# Engineering a Nanobody Interface, Mutation by Mutation

The target is a bacterial DUF1232 domain-containing protein; the binder is a nanobody, a single antibody domain that makes contact through three loops, CDR1, CDR2 and CDR3.

Target sequence: MFMIFGFKRRKHPLPKFPPAIAPMFRQLCEALPEENIDEYKKEVEAALAAVREEAANNDRINLPLAEKLAERCMHLLSIYPELSEDKRALAIGAIRYFVVEEDPMSESKFAAGFDDDVKVMNHVLEELGLEDQYIELY

Starting binder sequence: EVQLVESGGGLVQPGGSLRLSCTASGMSSNYYIMGWYRQAPGNQRELAATITSGGKTNYADSVKGRFTISRDKNTVYLQMNSLKPEDTAVYYCHLSQFYKGGRILNYWGQGTQVTVSS

Residues are numbered sequentially along each chain as shown. The effects on binding are estimates from modeled structures, which are themselves computed, and none has been tested by experiment.

The site combines two kinds of surface. Target helices offer Met24, Gln27 and Leu28, a mostly nonpolar patch, along with Arg96 and Tyr97. Target loops supply acidic residues: Glu30 on one side, and Glu101, Glu102 and Asp103 on another. In the starting model, binder Tyr31 (CDR1) lies against target Leu28 and Arg96, and binder Thr52 and Lys56 (CDR2) meet target Glu30. CDR3 does the rest: binder Phe98 covers the nonpolar patch, while Tyr99, Lys100 and Arg103 face the acidic loop.

Each variant below is compared with the baseline, the best design so far.

## 1. p.Phe98Tyr/p.Ile104Val

Both mutations are in CDR3, and together they leave the predicted interaction about the same. The baseline stays as it is. Binder Phe98 packs against target Met24, Gln27 and Leu28; Tyr98 keeps the first two but loses Leu28. Binder Ile104 rests on target Met24, a contact the smaller Val104 does not hold steadily. Binder Thr52 also loses its packing on target Glu30. These small losses do not register in the prediction, perhaps because the aromatic ring at position 98 is retained.

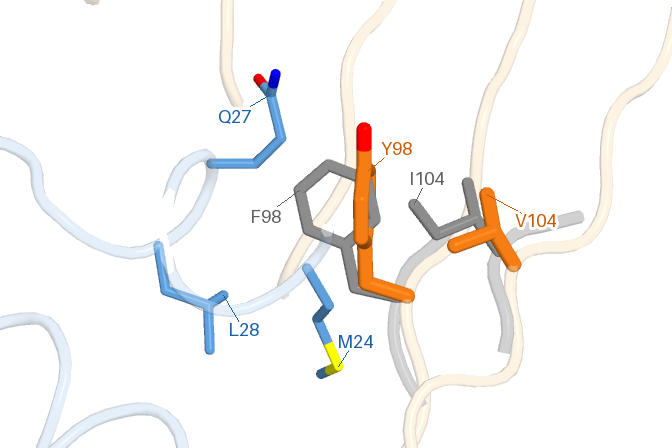
Binder p.Phe98Tyr/p.Ile104Val near target Met24, Gln27 and Leu28, with the old side chains gray, the new ones orange and the target residues blue. Each close-up shows one of several predicted models, with close polar atoms joined by dashes; the discussion ignores those that don't recur across predictions.

## 2. p.Ser29Pro/p.Gly102Ala

One mutation is in CDR1 and the other in CDR3. The result is a predicted loss, and the baseline is kept. Taken alone, the new side chains gain contacts: Pro29 packs on target Glu101, and Ala102 on target Ile21. Neighboring binder Asn30 also reaches target Val100 and Glu101. Binder Tyr31, however, gives up its hydrogen bond to target Glu43 and its packing on Val99 and Val100, bonding to the backbone of target Gln27 instead. The contacts do not clearly explain the loss or assign it to either mutation.

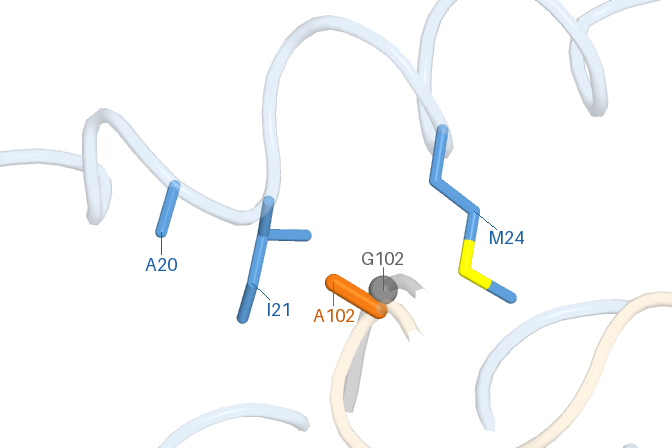
Binder p.Gly102Ala near target Ala20, Ile21 and Met24.

## 3. p.Tyr31Arg/p.Thr52Leu

This variant changes CDR1 and CDR2, and the modelled interaction gets much weaker. The baseline does not move. Binder Tyr31 packs on target Leu28, Arg96, Val99 and Val100 and hydrogen-bonds to Glu43; binder Thr52 hydrogen-bonds to target Glu30. The model cannot place either replacement reliably, so there are no new contacts to read. A likely contribution is charge and polarity: Arg31 brings a positive charge toward target Arg96, and leucine's side chain cannot hydrogen-bond to Glu30.

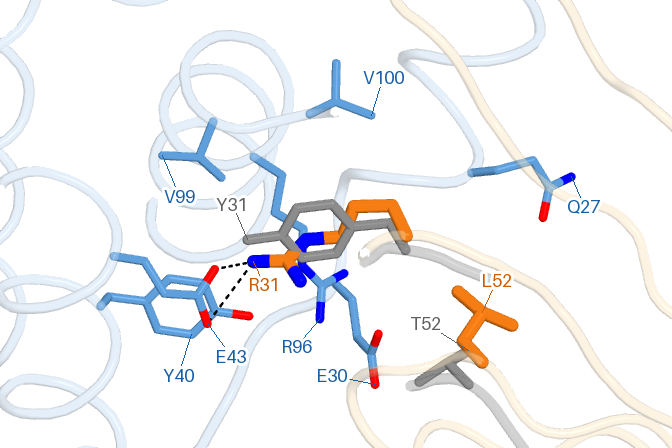
Binder p.Tyr31Arg/p.Thr52Leu near target Gln27, Glu30, Tyr40, Glu43, Arg96, Val99 and Val100.

## 4. p.Tyr31Leu/p.Arg103Lys

Position 31 changes again, this time with a CDR3 partner, and the variant shows a predicted gain. It becomes the new baseline, carrying Leu31 and Lys103. Leu31 still packs on target Arg96 and Val100 but gives up Leu28, Val99 and the hydrogen bond to Glu43. Lys103 keeps both the packing and the salt bridge that Arg103 made with target Asp103. The improvement comes despite fewer contacts at position 31, so the contact list does not account for it, and the two mutations cannot be separated.

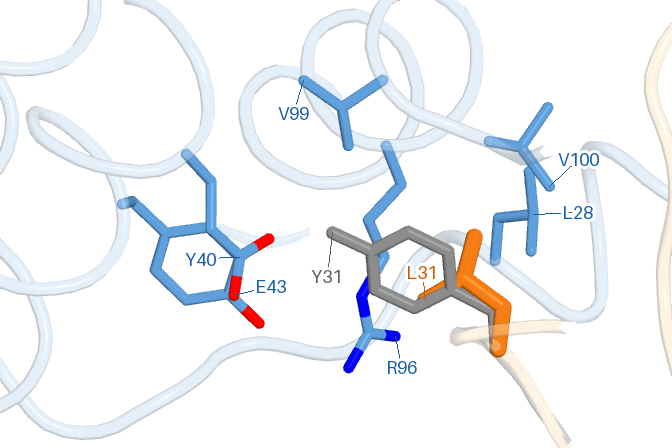
Binder p.Tyr31Leu near target Leu28, Tyr40, Glu43, Arg96, Val99 and Val100.

## 5. p.Tyr99Arg/p.Leu105Arg

Two arginines enter CDR3, and the predicted loss is large. The baseline remains. Binder Tyr99 packs on target Glu102, Asp103 and Pro104, whereas Arg99 makes only slight contact with Val100 and Glu101. Position 105 has no steady contact before or after. The whole binding pose also shifts, so the result probably reflects a displaced interface rather than a simple exchange of side chains. Positive charge near an acidic loop sounds favorable, but here it does not settle into place.

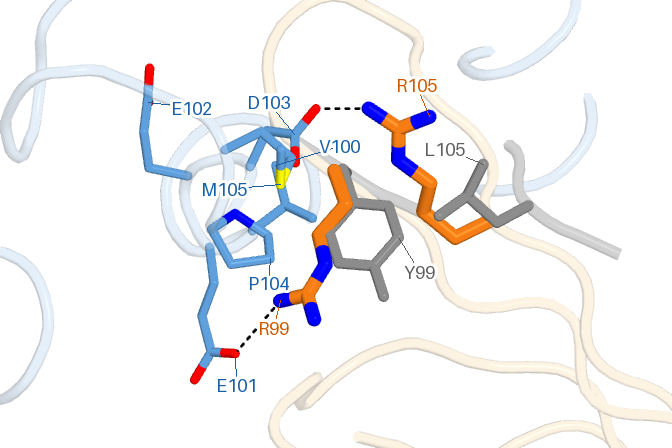
Binder p.Tyr99Arg/p.Leu105Arg near target Val100, Glu101, Glu102, Asp103, Pro104 and Met105.

## 6. p.Ile33His/p.Ser96Met

These mutations, in CDR1 and CDR3, give a predicted gain, and both are carried into the new baseline. Binder Ile33 only grazes target Gln27; the His33 side chain hydrogen-bonds to that residue's backbone. Ser96 has no steady contact, while Met96 packs on the same Gln27. Elsewhere, binder Leu31 exchanges target Val100 for Leu28, and the backbone of binder Gly54 takes over the hydrogen bond to target Glu30 that Lys56 had made. The gain plausibly reflects the better use of Gln27, with credit shared between the two mutations.

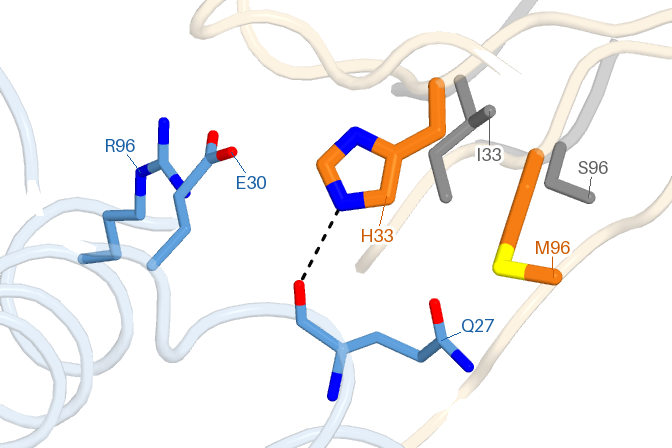
Binder p.Ile33His/p.Ser96Met near target Gln27, Glu30 and Arg96.

## 7. p.Tyr99Arg/p.Leu105Arg

The pair from variant 5 is now placed on a baseline with His33 and Met96. This time the predicted interaction is essentially level, and the baseline is retained. Arg99 packs on the same target residues as Tyr99: Glu101, Glu102, Asp103 and Pro104. Arg105 forms a salt bridge with target Asp103, where Leu105 had no steady contact. That added charge pairing brings no predicted benefit, for reasons the contacts do not show. The comparison with variant 5 teaches that a mutation's effect depends on the design around it.

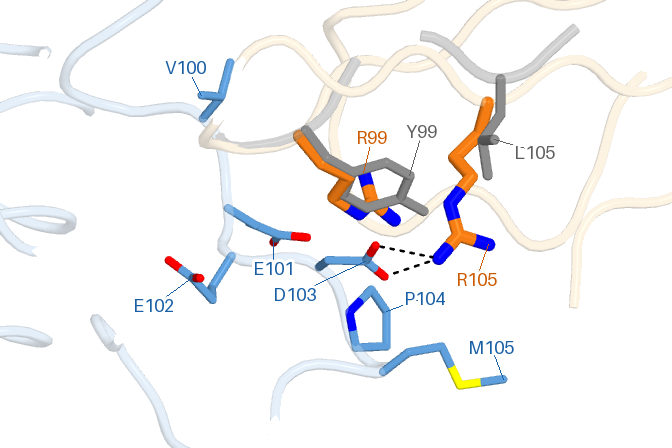
Binder p.Tyr99Arg/p.Leu105Arg on the later baseline, near target Val100, Glu101, Glu102, Asp103, Pro104 and Met105.

## 8. p.Gly54Asp/p.Gly101Ser

Two glycines, in CDR2 and CDR3, are replaced, and the modelled interaction becomes far weaker. The baseline is unchanged. Asp54 finds new partners, with a salt bridge to target Arg96, a hydrogen bond to Tyr40 and packing on Leu32, but it loses the backbone hydrogen bond to target Glu30. Ser101 loses the backbone hydrogen bond that Gly101 makes to target Tyr97. Binder His33 and Met96 also let go of target Gln27. One probable cost is repulsion, since Asp54 sits close to the like-charged Glu30.

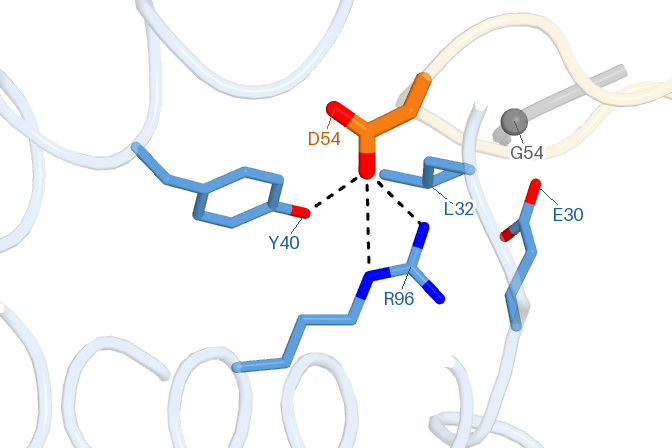
Binder p.Gly54Asp near target Glu30, Leu32, Tyr40 and Arg96.

## 9. p.Gly54Leu/p.Phe98Ala

This variant enlarges position 54 and shrinks position 98. It brings a large predicted loss, leaving the baseline in place. The backbone of binder Gly54 hydrogen-bonds to target Glu30, and binder Phe98 packs on target Met24, Gln27 and Leu28. Neither new residue is modelled with confidence, so its contacts cannot be judged. Alanine is too small to replace the broad nonpolar surface of phenylalanine, which probably contributes, though Leu54 may also do harm.

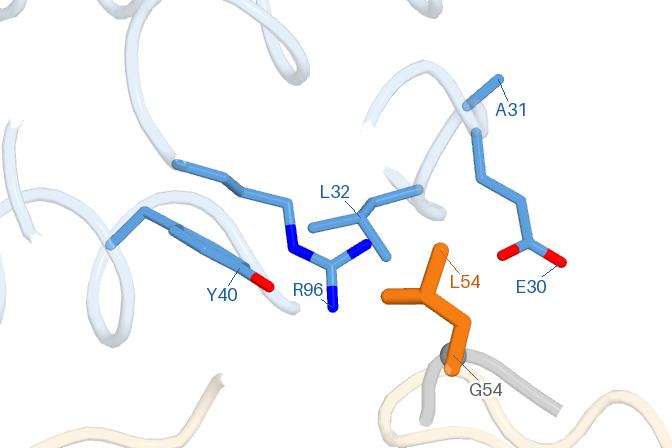
Binder p.Gly54Leu near target Glu30, Ala31, Leu32, Tyr40 and Arg96.

## 10. p.Phe98Thr/p.Ile104Leu

Both mutations fall on the CDR3 residues that face target Met24. The predicted interaction weakens greatly, and the baseline holds. Phe98 covers target Met24, Gln27 and Leu28, and Ile104 adds packing on Met24; the model gives no reliable placement for Thr98 or Leu104. Threonine is smaller, more polar and not aromatic, so it is likely a poor substitute on this patch. The part played by Leu104 remains unknown.

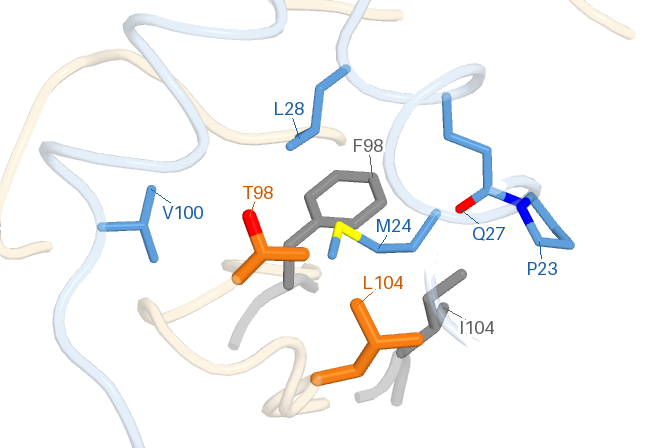
Binder p.Phe98Thr/p.Ile104Leu near target Pro23, Met24, Gln27, Leu28 and Val100.

## 11. p.Gly101Leu/p.Lys103Tyr

Here two more CDR3 positions change, with a large predicted loss, so the baseline carries on. Leu101 preserves the backbone hydrogen bond to target Tyr97. Tyr103 still packs on target Asp103 but, being uncharged, cannot keep the salt bridge made by Lys103. Losses spread further: binder Leu31 leaves target Leu28, His33 loses its bond to Gln27, and Thr52 no longer packs on Glu30. The missing charge pair is a reasonable partial explanation, although Leu101 may share the blame.

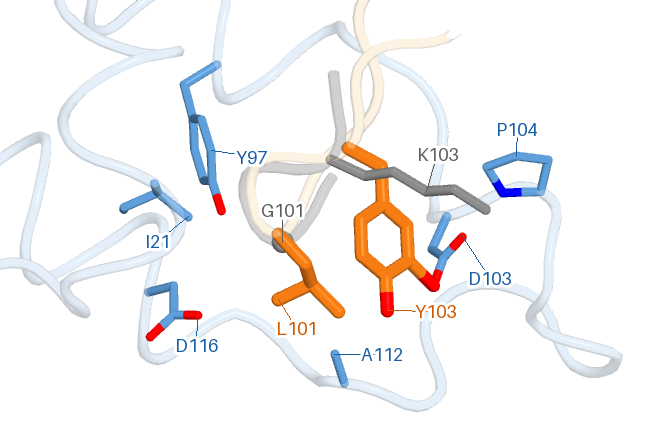
Binder p.Gly101Leu/p.Lys103Tyr near target Ile21, Tyr97, Asp103, Pro104, Ala112 and Asp116.

## 12. p.Asn30Lys/p.Tyr99Arg

Arginine returns at position 99, now alongside a lysine in CDR1, and the variant earns a predicted gain. Lys30 and Arg99 join the baseline. Binder Asn30 has no steady contact, whereas Lys30 forms a salt bridge with target Glu39. Arg99 gives up the packing of Tyr99 on target Glu102 and Pro104, keeps Glu101 and Asp103, and adds a salt bridge with Glu101. New charge pairs on an acidic surface offer a plausible reason, but the pair does not show how much each mutation contributes.

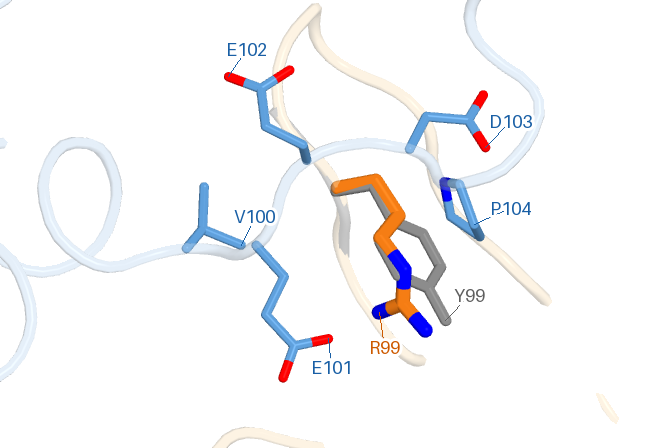
Binder p.Tyr99Arg near target Val100, Glu101, Glu102, Asp103 and Pro104.

## 13. p.Gly54Gln/p.Lys103Glu

CDR2 gains a longer polar side chain, and the charge at position 103 is reversed. The outcome is a predicted loss; the baseline stands. Gln54 packs on target Glu30 and Leu32 and hydrogen-bonds to Asn36, but the backbone bond of Gly54 to Glu30 disappears. Glu103 replaces a salt bridge with a like charge close to target Asp103, a likely source of repulsion. Nearby, binder Arg99 gives up its packing on target Glu101 and Asp103 and moves onto Pro104.

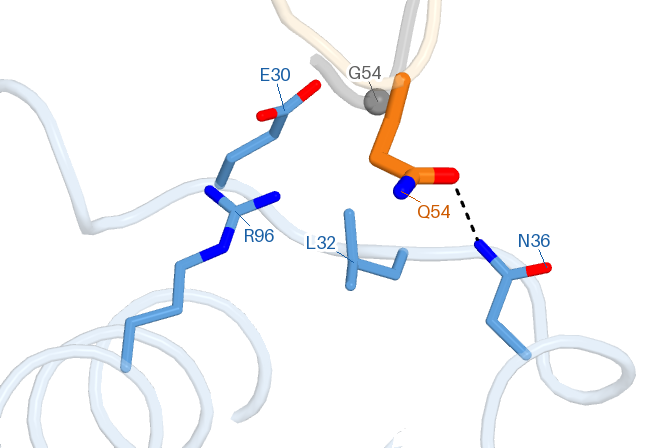
Binder p.Gly54Gln near target Glu30, Leu32, Asn36 and Arg96.

## 14. p.Gly54Asn/p.Arg99Tyr

Tyrosine is restored at position 99 while position 54 becomes asparagine. The modelled interaction gets much weaker, and the baseline keeps Gly54 and Arg99. Asn54 packs on target Leu32 and hydrogen-bonds to Arg96, but the backbone bond to Glu30 is lost. Tyr99 recovers packing on target Glu102, Asp103 and Pro104 at the price of the salt bridge with Glu101. Binder Ser28 loses its hydrogen bond to Glu101 too. Loss of charge pairing may contribute, but either mutation could dominate.

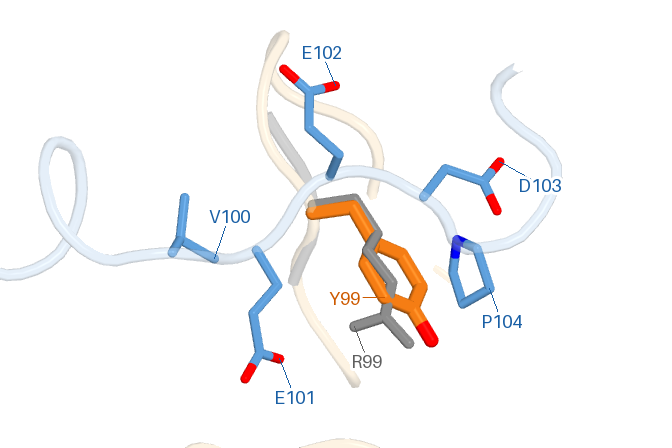
Binder p.Arg99Tyr near target Val100, Glu101, Glu102, Asp103 and Pro104.

## 15. p.Gly102Phe/p.Lys103Arg

These neighbors in CDR3 are both made larger, and a predicted loss follows. The baseline is not replaced. Gly102 makes only light contact, while Phe102 packs on target Ile21, Tyr97 and Asp116. Arg103 keeps the salt bridge with target Asp103 but not the packing of Lys103. Binder Arg99 loses its salt bridge with target Glu101. The bulky Phe102 may disturb its surroundings, so added contact surface does not guarantee a better prediction.

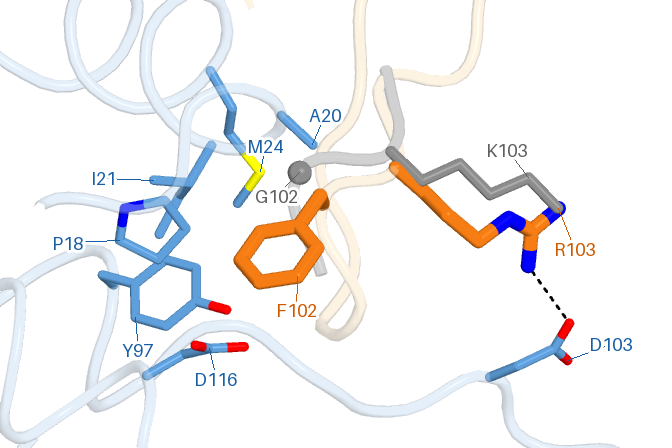
Binder p.Gly102Phe/p.Lys103Arg near target Pro18, Ala20, Ile21, Met24, Tyr97, Asp103 and Asp116.

## 16. p.Gly54Asp/p.Lys100Tyr

Aspartate is revisited in CDR2, together with a change at the center of the CDR3 contacts. The predicted loss is large, and the baseline persists. Binder Lys100 makes a salt bridge with target Asp117, side-chain hydrogen bonds to the backbone of Tyr97 and Phe98, and a backbone-to-backbone bond with Glu101. Neither Asp54 nor Tyr100 is placed with confidence. Tyrosine has no positive charge to pair with Asp117, a probable handicap, while Asp54 may add its own.

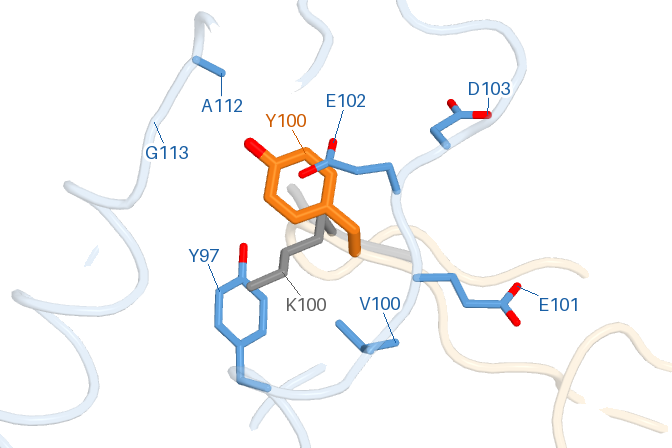
Binder p.Lys100Tyr, laid onto the earlier design's pose, near target Tyr97, Val100, Glu101, Glu102, Asp103, Ala112 and Gly113.

## 17. p.Ser53Leu/p.Gly54Tyr

Two adjacent CDR2 residues become bulky, and the modelled interaction is sharply weakened. The baseline remains in force. Binder Ser53 touches target Glu30 and Arg96 only lightly, and Leu53 has no steady contact at all. Tyr54 packs on target Leu32 and Asn36 but without the backbone hydrogen bond to Glu30. Binder His33 also loses its bond to target Gln27, while Arg99 gains packing on Glu102 and Pro104. The added bulk probably disturbs the fit of CDR2.

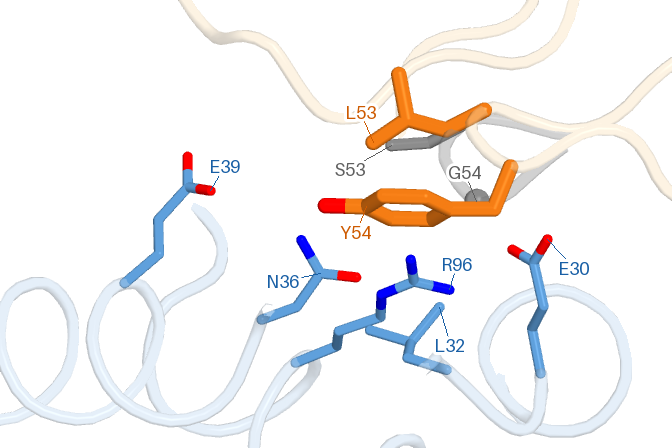
Binder p.Ser53Leu/p.Gly54Tyr near target Glu30, Leu32, Asn36, Glu39 and Arg96.

## 18. p.Ser53Lys/p.Lys100Trp

A lysine enters CDR2 and another leaves CDR3, with a large predicted loss. The baseline is kept. Lys53 touches target Glu30 and Arg96 as lightly as Ser53 did. Trp100 packs on target Glu102, Lys109 and Ala112 but loses the salt bridge with Asp117 and the hydrogen bonds to Tyr97, Phe98 and Glu101. Binder Ser28 and Arg99 also lose their polar contacts with Glu101. Tryptophan's uncharged ring likely cannot make up for the lysine, given how little changes at position 53.

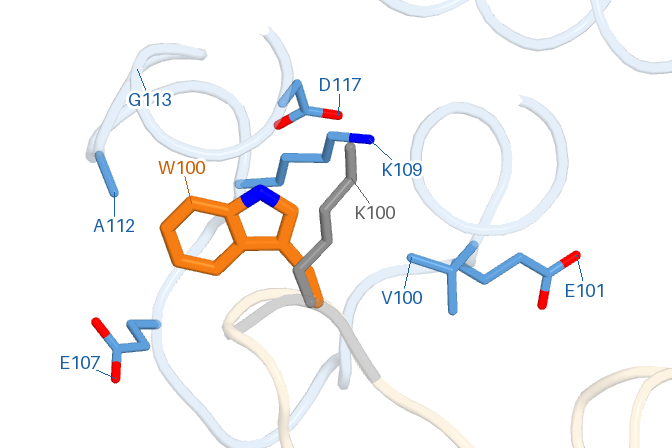
Binder p.Lys100Trp near target Val100, Glu101, Glu107, Lys109, Ala112, Gly113 and Asp117.

## The final design

The best design overall is the variant from section 12. Relative to the start it carries p.Asn30Lys/p.Tyr31Leu/p.Ile33His/p.Ser96Met/p.Tyr99Arg/p.Arg103Lys, and its predicted gain is large.

Final binder sequence: EVQLVESGGGLVQPGGSLRLSCTASGMSSKLYHMGWYRQAPGNQRELAATITSGGKTNYADSVKGRFTISRDKNTVYLQMNSLKPEDTAVYYCHLMQFRKGGKILNYWGQGTQVTVSS

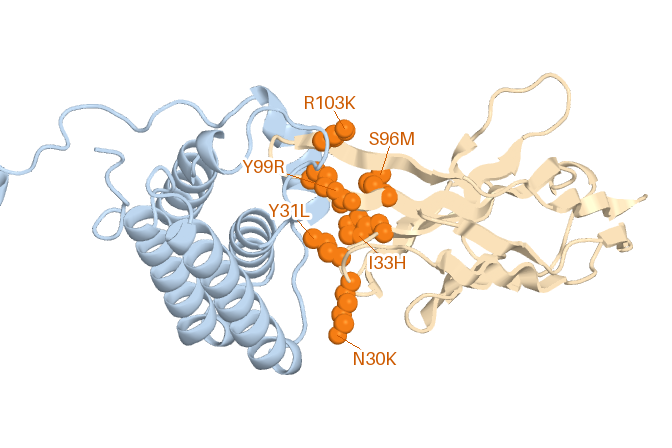
The whole final complex, with the target pale blue, the binder pale orange and the side chains that differ from the start shown as orange spheres.

## What this target wants from a binder

The predictions favor a binder that covers the nonpolar patch and answers the acidic loops with positive charge. At binder position 98, an aromatic side chain suits target Met24, Gln27 and Leu28: tyrosine is tolerated, while the variants with alanine or threonine fare much worse. At position 100, lysine appears central, since both variants that replace it with an aromatic residue lose heavily. At position 103, a positive residue pairs with target Asp103; the variants with tyrosine or glutamate there are predicted to be weaker.

Glycine is favored at position 54, where its backbone bonds to target Glu30. Every replacement tried, whether acidic, polar, nonpolar or aromatic, appears in a losing variant, though always with a second mutation. Glycines 101 and 102 also look best left alone, with the same caution.

In CDR1, leucine at position 31 and histidine at 33 belong to improved variants, as does methionine at 96 in CDR3; arginine at 31 does not. Lys30 and Arg99 succeed together, but Arg99 had earlier given a large loss and then no change, so its value depends on context.

The predictions advise against negative charge near target Glu30 or Asp103, and against bulk added merely to gain contacts. Most of these mutations were tried in pairs, so testing them singly would be the natural next step.